The binder covers a mixed surface on a DUF600 family protein from Paracoccaceae, where the side chains of several β-strands lie beside short helical segments and loops. Aromatic and aliphatic groups share this surface with polar and acidic ones. The binder is a 64-residue helical miniprotein that meets the target through its second helix.

Target sequence: MSEMADLIGAIVGNHKAFEGPWVTFSLVIGFDKDGDPDNSYGYLYKPDGDFEAITAGLRTVRPAMAAYLRSVYSDGPRPLKMLIQFDRTSGRFNVQFEDKDPKCWAVTPADIYGFIESLRPKFEP

Starting binder sequence: MTDEEVLEAIAETKREIYELYEAKYVDGTVDKEEFNSRLIILLTKLFKLDREWKRRENERRRNQ

In silico complex, binder last:
Amino acid sequence: MSEMADLIGAIVGNHKAFEGPWVTFSLVIGFDKDGDPDNSYGYLYKPDGDFEAITAGLRTVRPAMAAYLRSVYSDGPRPLKMLIQFDRTSGRFNVQFEDKDPKCWAVTPADIYGFIESLRPKFEP
Amino acid sequence: MTDEEVLEAIAETKREIYELYEAKYVDGTVDKEEFNSRLIILLTKLFKLDREWKRRENERRRNQ
């Protein structure tokens, strides 16, 4: 639990958009062959329903990511990608790992709004 | 922003996206991290500009 809180804090502290209003974010983090974060992209979502593109600041989040992965992975293979979602109001989070499909959560340039909405967090009441 | 400025921003954003694809896939001067982060920013910007332009078009139709 505290490892995830540290990771979320590192993500939020790294991007200027989080200084404005927001309620949730979704962030896709990709990993290289060594299991280190090598790209990120996602959105924060505002109370009015609008959104802004965000990234993780990979060097800044690396220590918190390593700690988190040690806490949830023992000795297994590292994932190809990770989706992390957070709701500021409730403190709820969701983490999904994708081990195989590089197209999972991929940007869809022909329907960018559909992509943005597909990532919008939906937490159970 | 004037209507002309919105249209200019749309055109410029489209040029930036094209140049980003060339930099990644033709020139090889942009790595995966830079490509993904820049692309999402530009596509989101373009979406918001297009939404604003459509809002202005709808306003003109209502005033006919």

All structures and binding outcomes here are computational estimates, and none has been measured. Each round alters the binder and compares the result with the baseline, the best design up to that point.

Round 1 introduces p.Phe47Tyr, which is expected to enhance affinity. Both the old and the new ring, on the second helix, lie against target Phe51, Ile112 and Tyr113. Tyrosine preserves this aromatic packing and adds a hydroxyl, but no new partner appears, so the contacts leave the gain unexplained. Tyr47 enters the baseline.

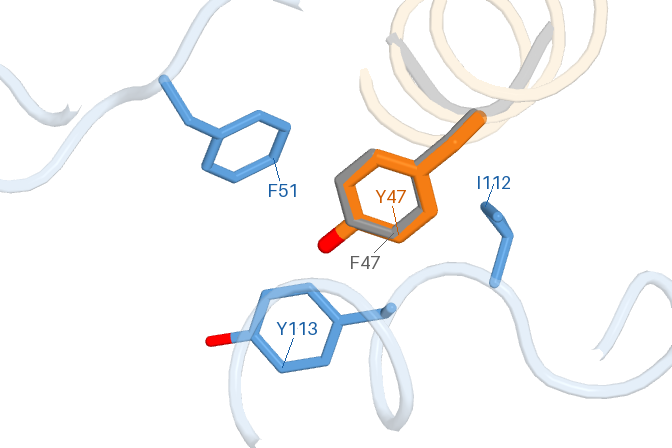
The p.Phe47Tyr substitution beside target Phe51, Ile112 and Tyr113, with the old side chain gray, the new one orange and target residues blue. Only one of the repeated predictions is pictured each time, with dashes for its possible hydrogen bonds; the text follows the consensus of the predictions, so the two can differ.

In round 2, p.Lys14Glu gives weaker predicted binding. Position 14 is on the first helix, and neither residue there makes a lasting contact with the target. Reversing the charge may disfavor approach to the target's acidic groups or disturb the binder's own helices. Lys14 stays.

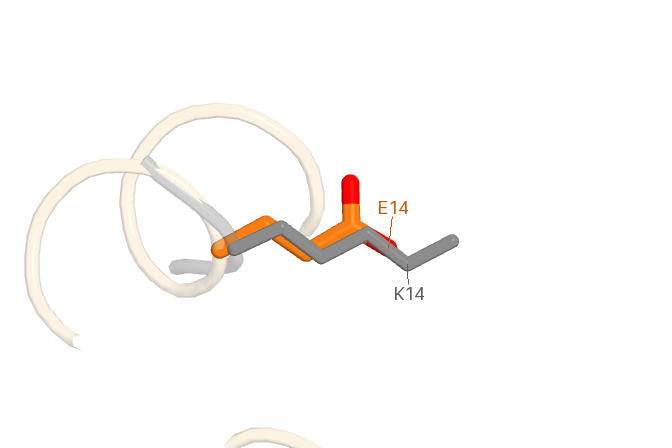
The p.Lys14Glu substitution, with no target residue near enough to be drawn.

Round 3 tests p.Asp50Lys, and the predicted effect is positive. This second-helix position has no persistent target partner before or after, but nearby binder Lys48 gains a salt bridge to target Glu52. A plausible reading is that exchanging a negative charge for a positive one suits the acidic patch formed by the target's Asp50 and Glu52. Binder Lys50 is carried forward.

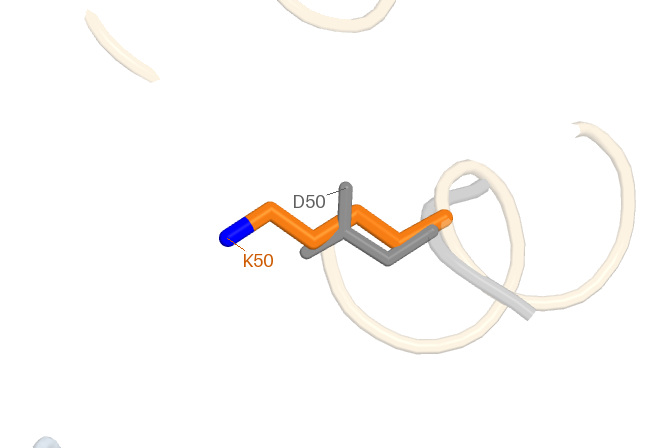
The p.Asp50Lys substitution, which has no target residue close enough to show.

Round 4 brings p.Leu43Trp, and predicted binding is much weaker. Binder Leu43 rests against target Pro109 and Ile112, whereas the tryptophan variant cannot be placed on the target with confidence. The indole may be too bulky for this spot, although no dependable contacts are available to confirm that. Leucine is retained.

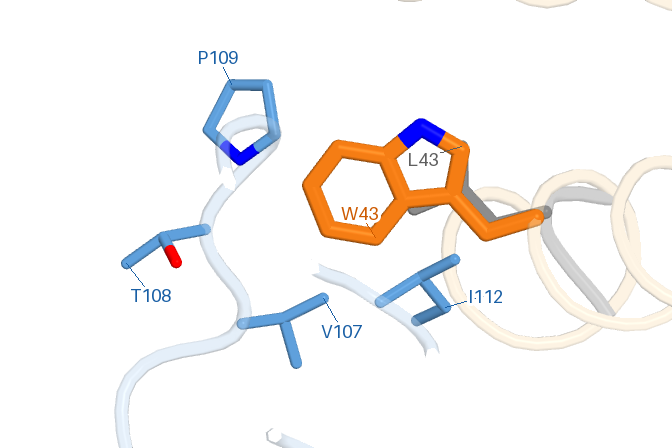
The p.Leu43Trp substitution near target Val107, Thr108, Pro109 and Ile112.

Round 5 combines p.Asn36Ser and p.Ile41His, which together are expected to enhance affinity. Binder Asn36 donates or accepts a hydrogen bond at target Asn39 and leans on target Tyr41, while the shorter serine only grazes that strand. Binder position 41 just brushes target Ala53 as either isoleucine or histidine. Elsewhere, binder Lys32 gains packing against target Asp38, and binder Ser37 loses its packing with target Thr55. These shifts do not clearly explain the gain, and neither substitution can be credited alone. Both join the baseline.

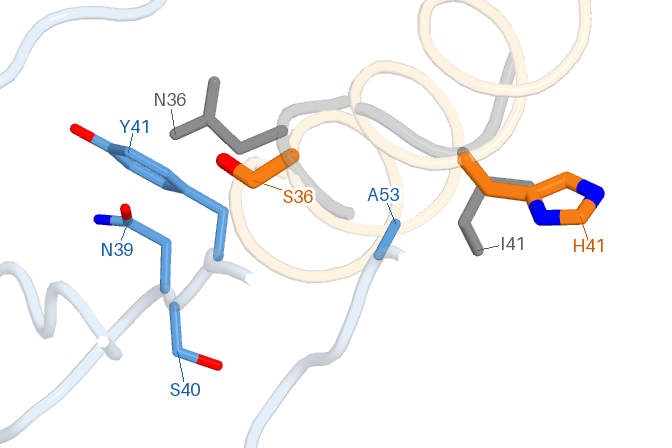
The p.Asn36Ser and p.Ile41His substitutions with target Asn39, Ser40, Tyr41 and Ala53.

With p.Lys48Gly in round 6, the predicted effect is strongly negative. Binder Lys48 lies along target Phe51, hydrogen-bonds to its backbone and forms the salt bridge with target Glu52. Glycine loses all of this and also tends to destabilize a helix. New contacts from binder Ser36 to target Asn39 and from binder His41 to target Ala53 evidently do not compensate, and Lys48 remains.

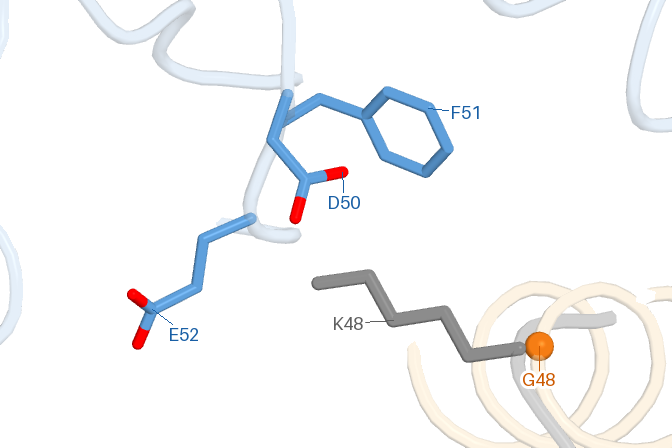
The p.Lys48Gly substitution opposite target Asp50, Phe51 and Glu52.

Round 7 pairs p.Ser37Thr with p.Lys48Arg and is expected to reduce affinity greatly. Binder Thr37 settles against target Thr55, which serine only skims. Arg48 keeps the packing and backbone hydrogen bond at target Phe51, but its salt bridge goes to target Asp50 instead of Glu52, and binder Arg51 loses its own bridge to that aspartate. The arginines may be competing for a partner, although the β-branched threonine could also strain the helix. Neither substitution is kept.

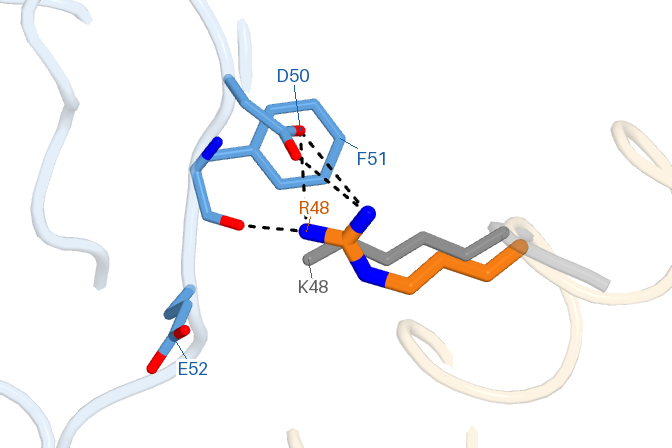
The p.Lys48Arg substitution with target Asp50, Phe51 and Glu52.

Predicted binding falls sharply in round 8, with p.Ile40Thr. In the baseline, binder Ile40 nestles among target Tyr41, Tyr43, Ala53, Val107 and Phe115, spanning the strands and the neighboring loop and helix. The variant yields no trustworthy bound arrangement. Threonine is branched like isoleucine but smaller and polar, so it probably underfills this hydrophobic pocket and brings a hydroxyl that is costly to bury. Ile40 stays.

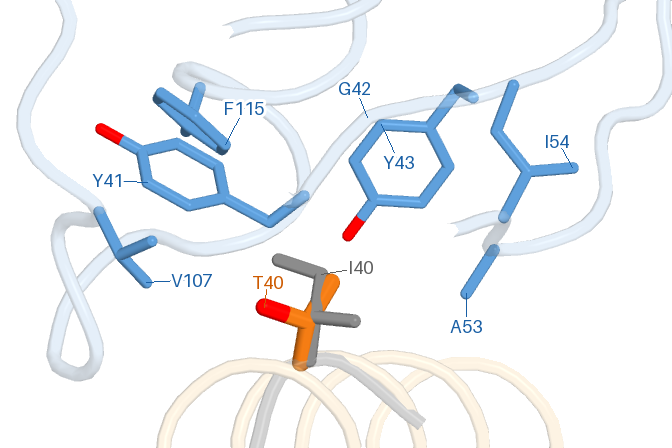
The p.Ile40Thr variant laid onto the earlier design's pose, among target Tyr41, Gly42, Tyr43, Ala53, Ile54, Val107 and Phe115.

Round 9 joins p.Lys32Tyr to p.Leu43Trp, and predicted binding is far weaker. Binder Tyr32 still touches target Asn39 but gives up the lysine's packing and salt bridge with target Asp38. Trp43 reaches target Val107 as well as Pro109 and Ile112, while binder Ile40 loses target Phe115 and binder Lys48 loses target Glu52. The large ring may be displacing the helix. Since tryptophan alone already carries a heavy predicted penalty, the tyrosine's share is unknown. The baseline stands.

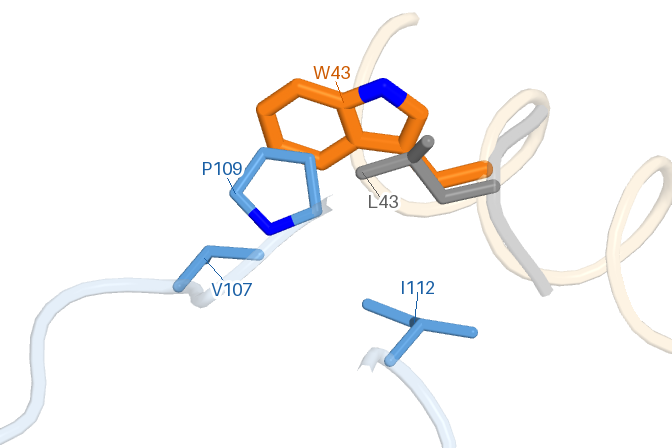
The p.Leu43Trp substitution against target Val107, Pro109 and Ile112.

The substitution in round 10, p.Tyr47Arg, is expected to reduce affinity markedly. The tyrosine ring fits against target Phe51, Ile112 and Tyr113, but with arginine the position of the binder becomes uncertain. A flexible, charged side chain is probably a poor replacement for a flat ring among these largely nonpolar neighbors. Tyr47 is retained.

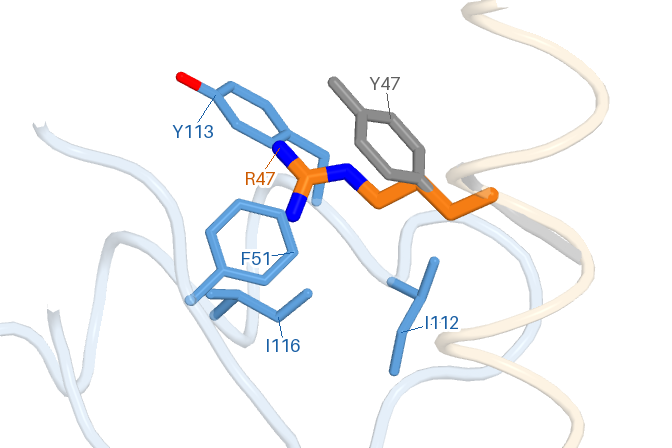
The p.Tyr47Arg variant superimposed on the earlier design's pose, near target Phe51, Ile112, Tyr113 and Ile116.

In round 11, p.Glu33Tyr leaves predicted binding essentially unchanged. Binder Glu33 touches target Leu58 and makes a main-chain hydrogen bond with target Asp38. Tyrosine loses that bond but keeps Leu58, adds packing with target Asn39 and Ser40, and hydrogen-bonds to target Thr55 and the Ala56 backbone. Binder Ser36, Ser37 and Ile40 also gain contacts, yet binder Lys32 no longer packs against target Asp38, nor Ile40 against target Phe115. Gains and losses seem to cancel, showing that a busier interface need not be a better one. Glu33 stays.

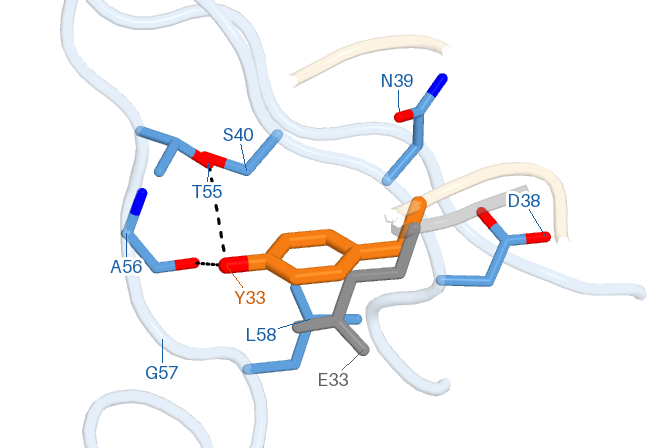
The p.Glu33Tyr substitution with target Asp38, Asn39, Ser40, Thr55, Ala56, Gly57 and Leu58.

Round 12 tries p.Leu43Met, with a negative predicted effect. Methionine keeps the leucine's contacts with target Pro109 and Ile112, but binder Ile40 parts from target Val107 and Phe115. The longer, unbranched chain may seat the helix differently, at a cost to the adjacent pocket. The baseline is unchanged.

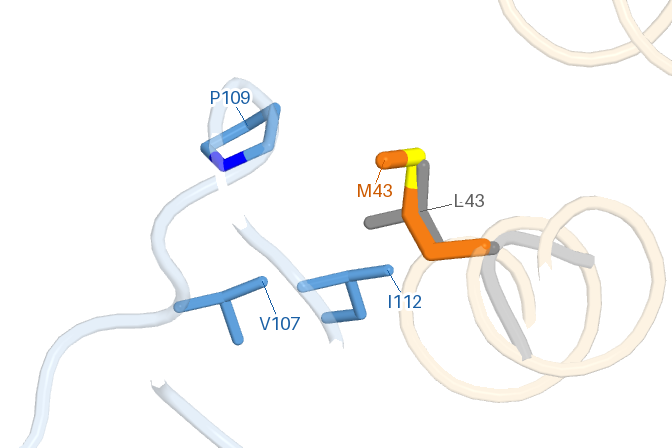
The p.Leu43Met substitution beside target Val107, Pro109 and Ile112.

For p.Leu43Lys, in round 13, predicted binding is much weaker. Lysine stays against target Ile112 but loses target Pro109. It also brings a charge to a nonpolar patch without forming a salt bridge, which may explain why it fares worse than the similarly long methionine. It is not adopted.

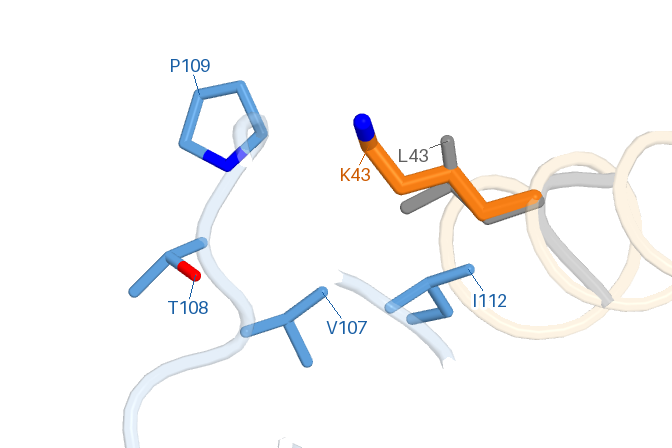
The p.Leu43Lys substitution near target Val107, Thr108, Pro109 and Ile112.

Round 14 makes p.Leu43Ala, which is expected to reduce affinity. The methyl group reaches target Ile112 but not Pro109. Binder Ile40 loses target Val107 and Phe115, and the bridge from binder Lys48 to target Glu52 disappears. Binder Leu39 now meets target Val107 and binder Ser36 engages target Asn39, as though the helix shifts around the vacancy. The penalty is milder than for tryptophan or lysine, suggesting that a gap is easier to bear than bulk or charge. Leucine remains.

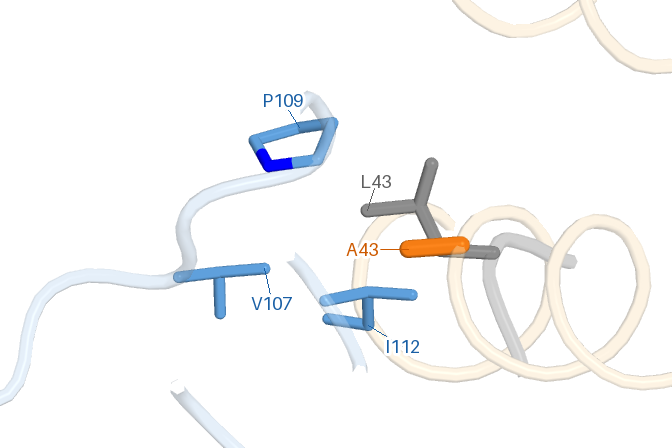
The p.Leu43Ala substitution with target Val107, Pro109 and Ile112.

The predicted effect of p.Leu43Ile, in round 15, is negative. Isoleucine keeps target Ile112 but exchanges Pro109 for Val107, which binder Ile40 no longer touches. Binder Leu39 and Ser36 gain the same contacts as in the alanine variant. Because leucine and isoleucine are isomers, the loss points to shape, with branching next to the backbone apparently fitting less well. The baseline keeps Leu43.

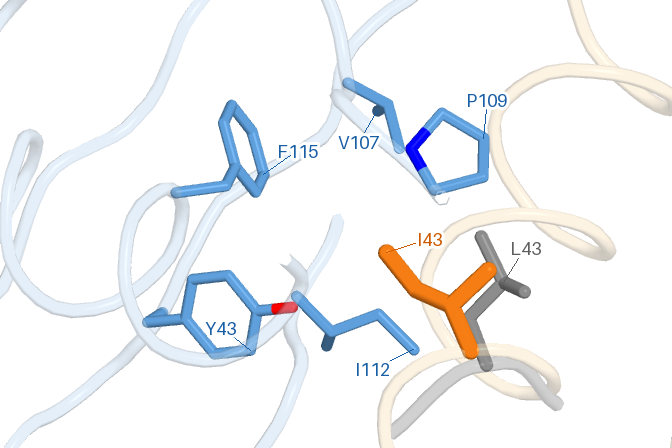
The p.Leu43Ile substitution among target Tyr43, Val107, Pro109, Ile112 and Phe115.

Round 16 couples p.Tyr47Val with p.Arg51Pro, and predicted binding is far weaker. Valine still meets target Phe51, Ile112 and Tyr113, though it offers less surface than a ring. Proline removes the salt bridge from binder Arg51 to target Asp50 and, lacking a backbone NH, is likely to distort the helix. The contacts of binder Ile40 with target Phe115 and binder Lys48 with target Glu52 also vanish. Either substitution could be responsible, and both are discarded.

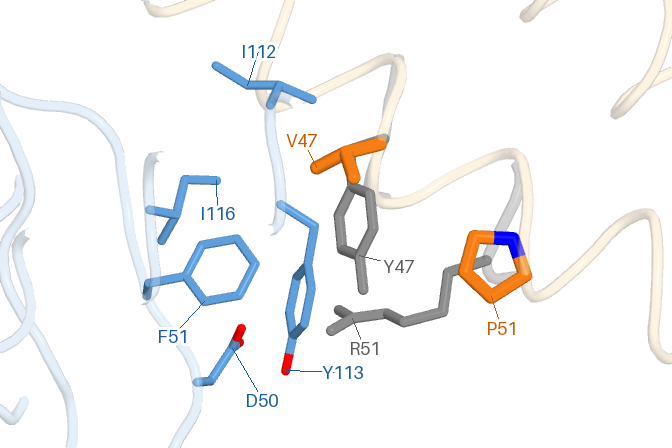
The p.Tyr47Val and p.Arg51Pro substitutions with target Asp50, Phe51, Ile112, Tyr113 and Ile116.

In round 17, p.Ile40Leu and p.Leu43Ile together are expected to reduce affinity greatly. Binder Leu40 keeps most of the isoleucine's neighbors and adds target Gly42, but misses target Phe115. Ile43 here touches target Pro109 and Ile112, as leucine does, while binder Lys48 loses its bridge to target Glu52. The predicted loss exceeds that of p.Leu43Ile alone, suggesting that Leu40 adds a cost, at least in this combination. Neither is carried forward.

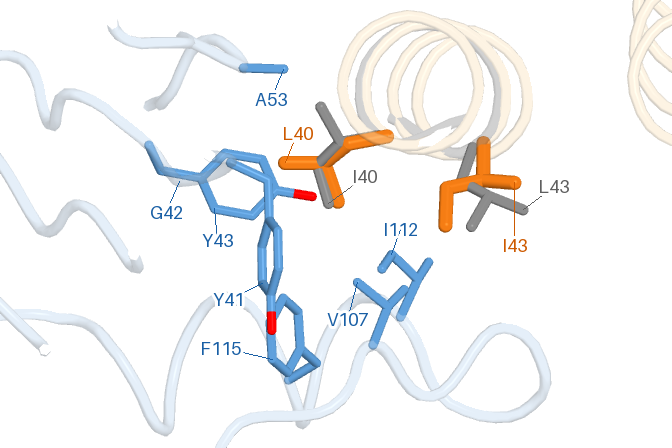
The p.Ile40Leu and p.Leu43Ile substitutions amid target Tyr41, Gly42, Tyr43, Ala53, Val107, Ile112 and Phe115.

The best design overall is the baseline reached in round 5, carrying p.Asn36Ser, p.Ile41His, p.Phe47Tyr and p.Asp50Lys. Its interface is modelled with confidence, and its predicted binding is much stronger than that of the starting design.

Final binder sequence: MTDEEVLEAIAETKREIYELYEAKYVDGTVDKEEFSSRLIHLLTKLYKLKREWKRRENERRRNQ

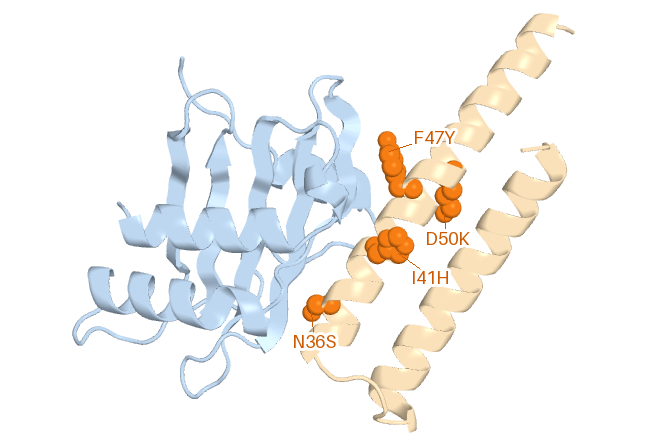
The whole final complex, with the target pale blue, the binder pale orange and the side chains that differ from the start as orange spheres.

Against this target, the predictions favor a helix with a closely fitted hydrophobic center. Binder position 40 does best with isoleucine, reaching from target Tyr41, Tyr43 and Ala53 across to Val107 and Phe115. Position 43 favors leucine against target Pro109 and Ile112, and position 47 an aromatic ring, tyrosine ahead of phenylalanine, against target Phe51, Ile112 and Tyr113. Between them, binder Thr44 hydrogen-bonds to target Tyr43, though its importance is untested.

Around that center, the favored design answers acidic groups with basic ones: binder Lys32 pairs with target Asp38, Lys48 with target Glu52, and Arg51 with target Asp50. Of these, only Lys48 is tested alone. Lysine is also preferred to an acidic residue at binder positions 14 and 50, even without direct contact. Binder Ser36 and His41 are favored as a pair, and position 33 accepts glutamate or tyrosine. The predictions argue against polarity at binder position 40, charge at 43 or 47, bulk at 43, and glycine or, less certainly, proline in the binding helix. Even conservative hydrophobic exchanges at position 43 are expected to reduce affinity.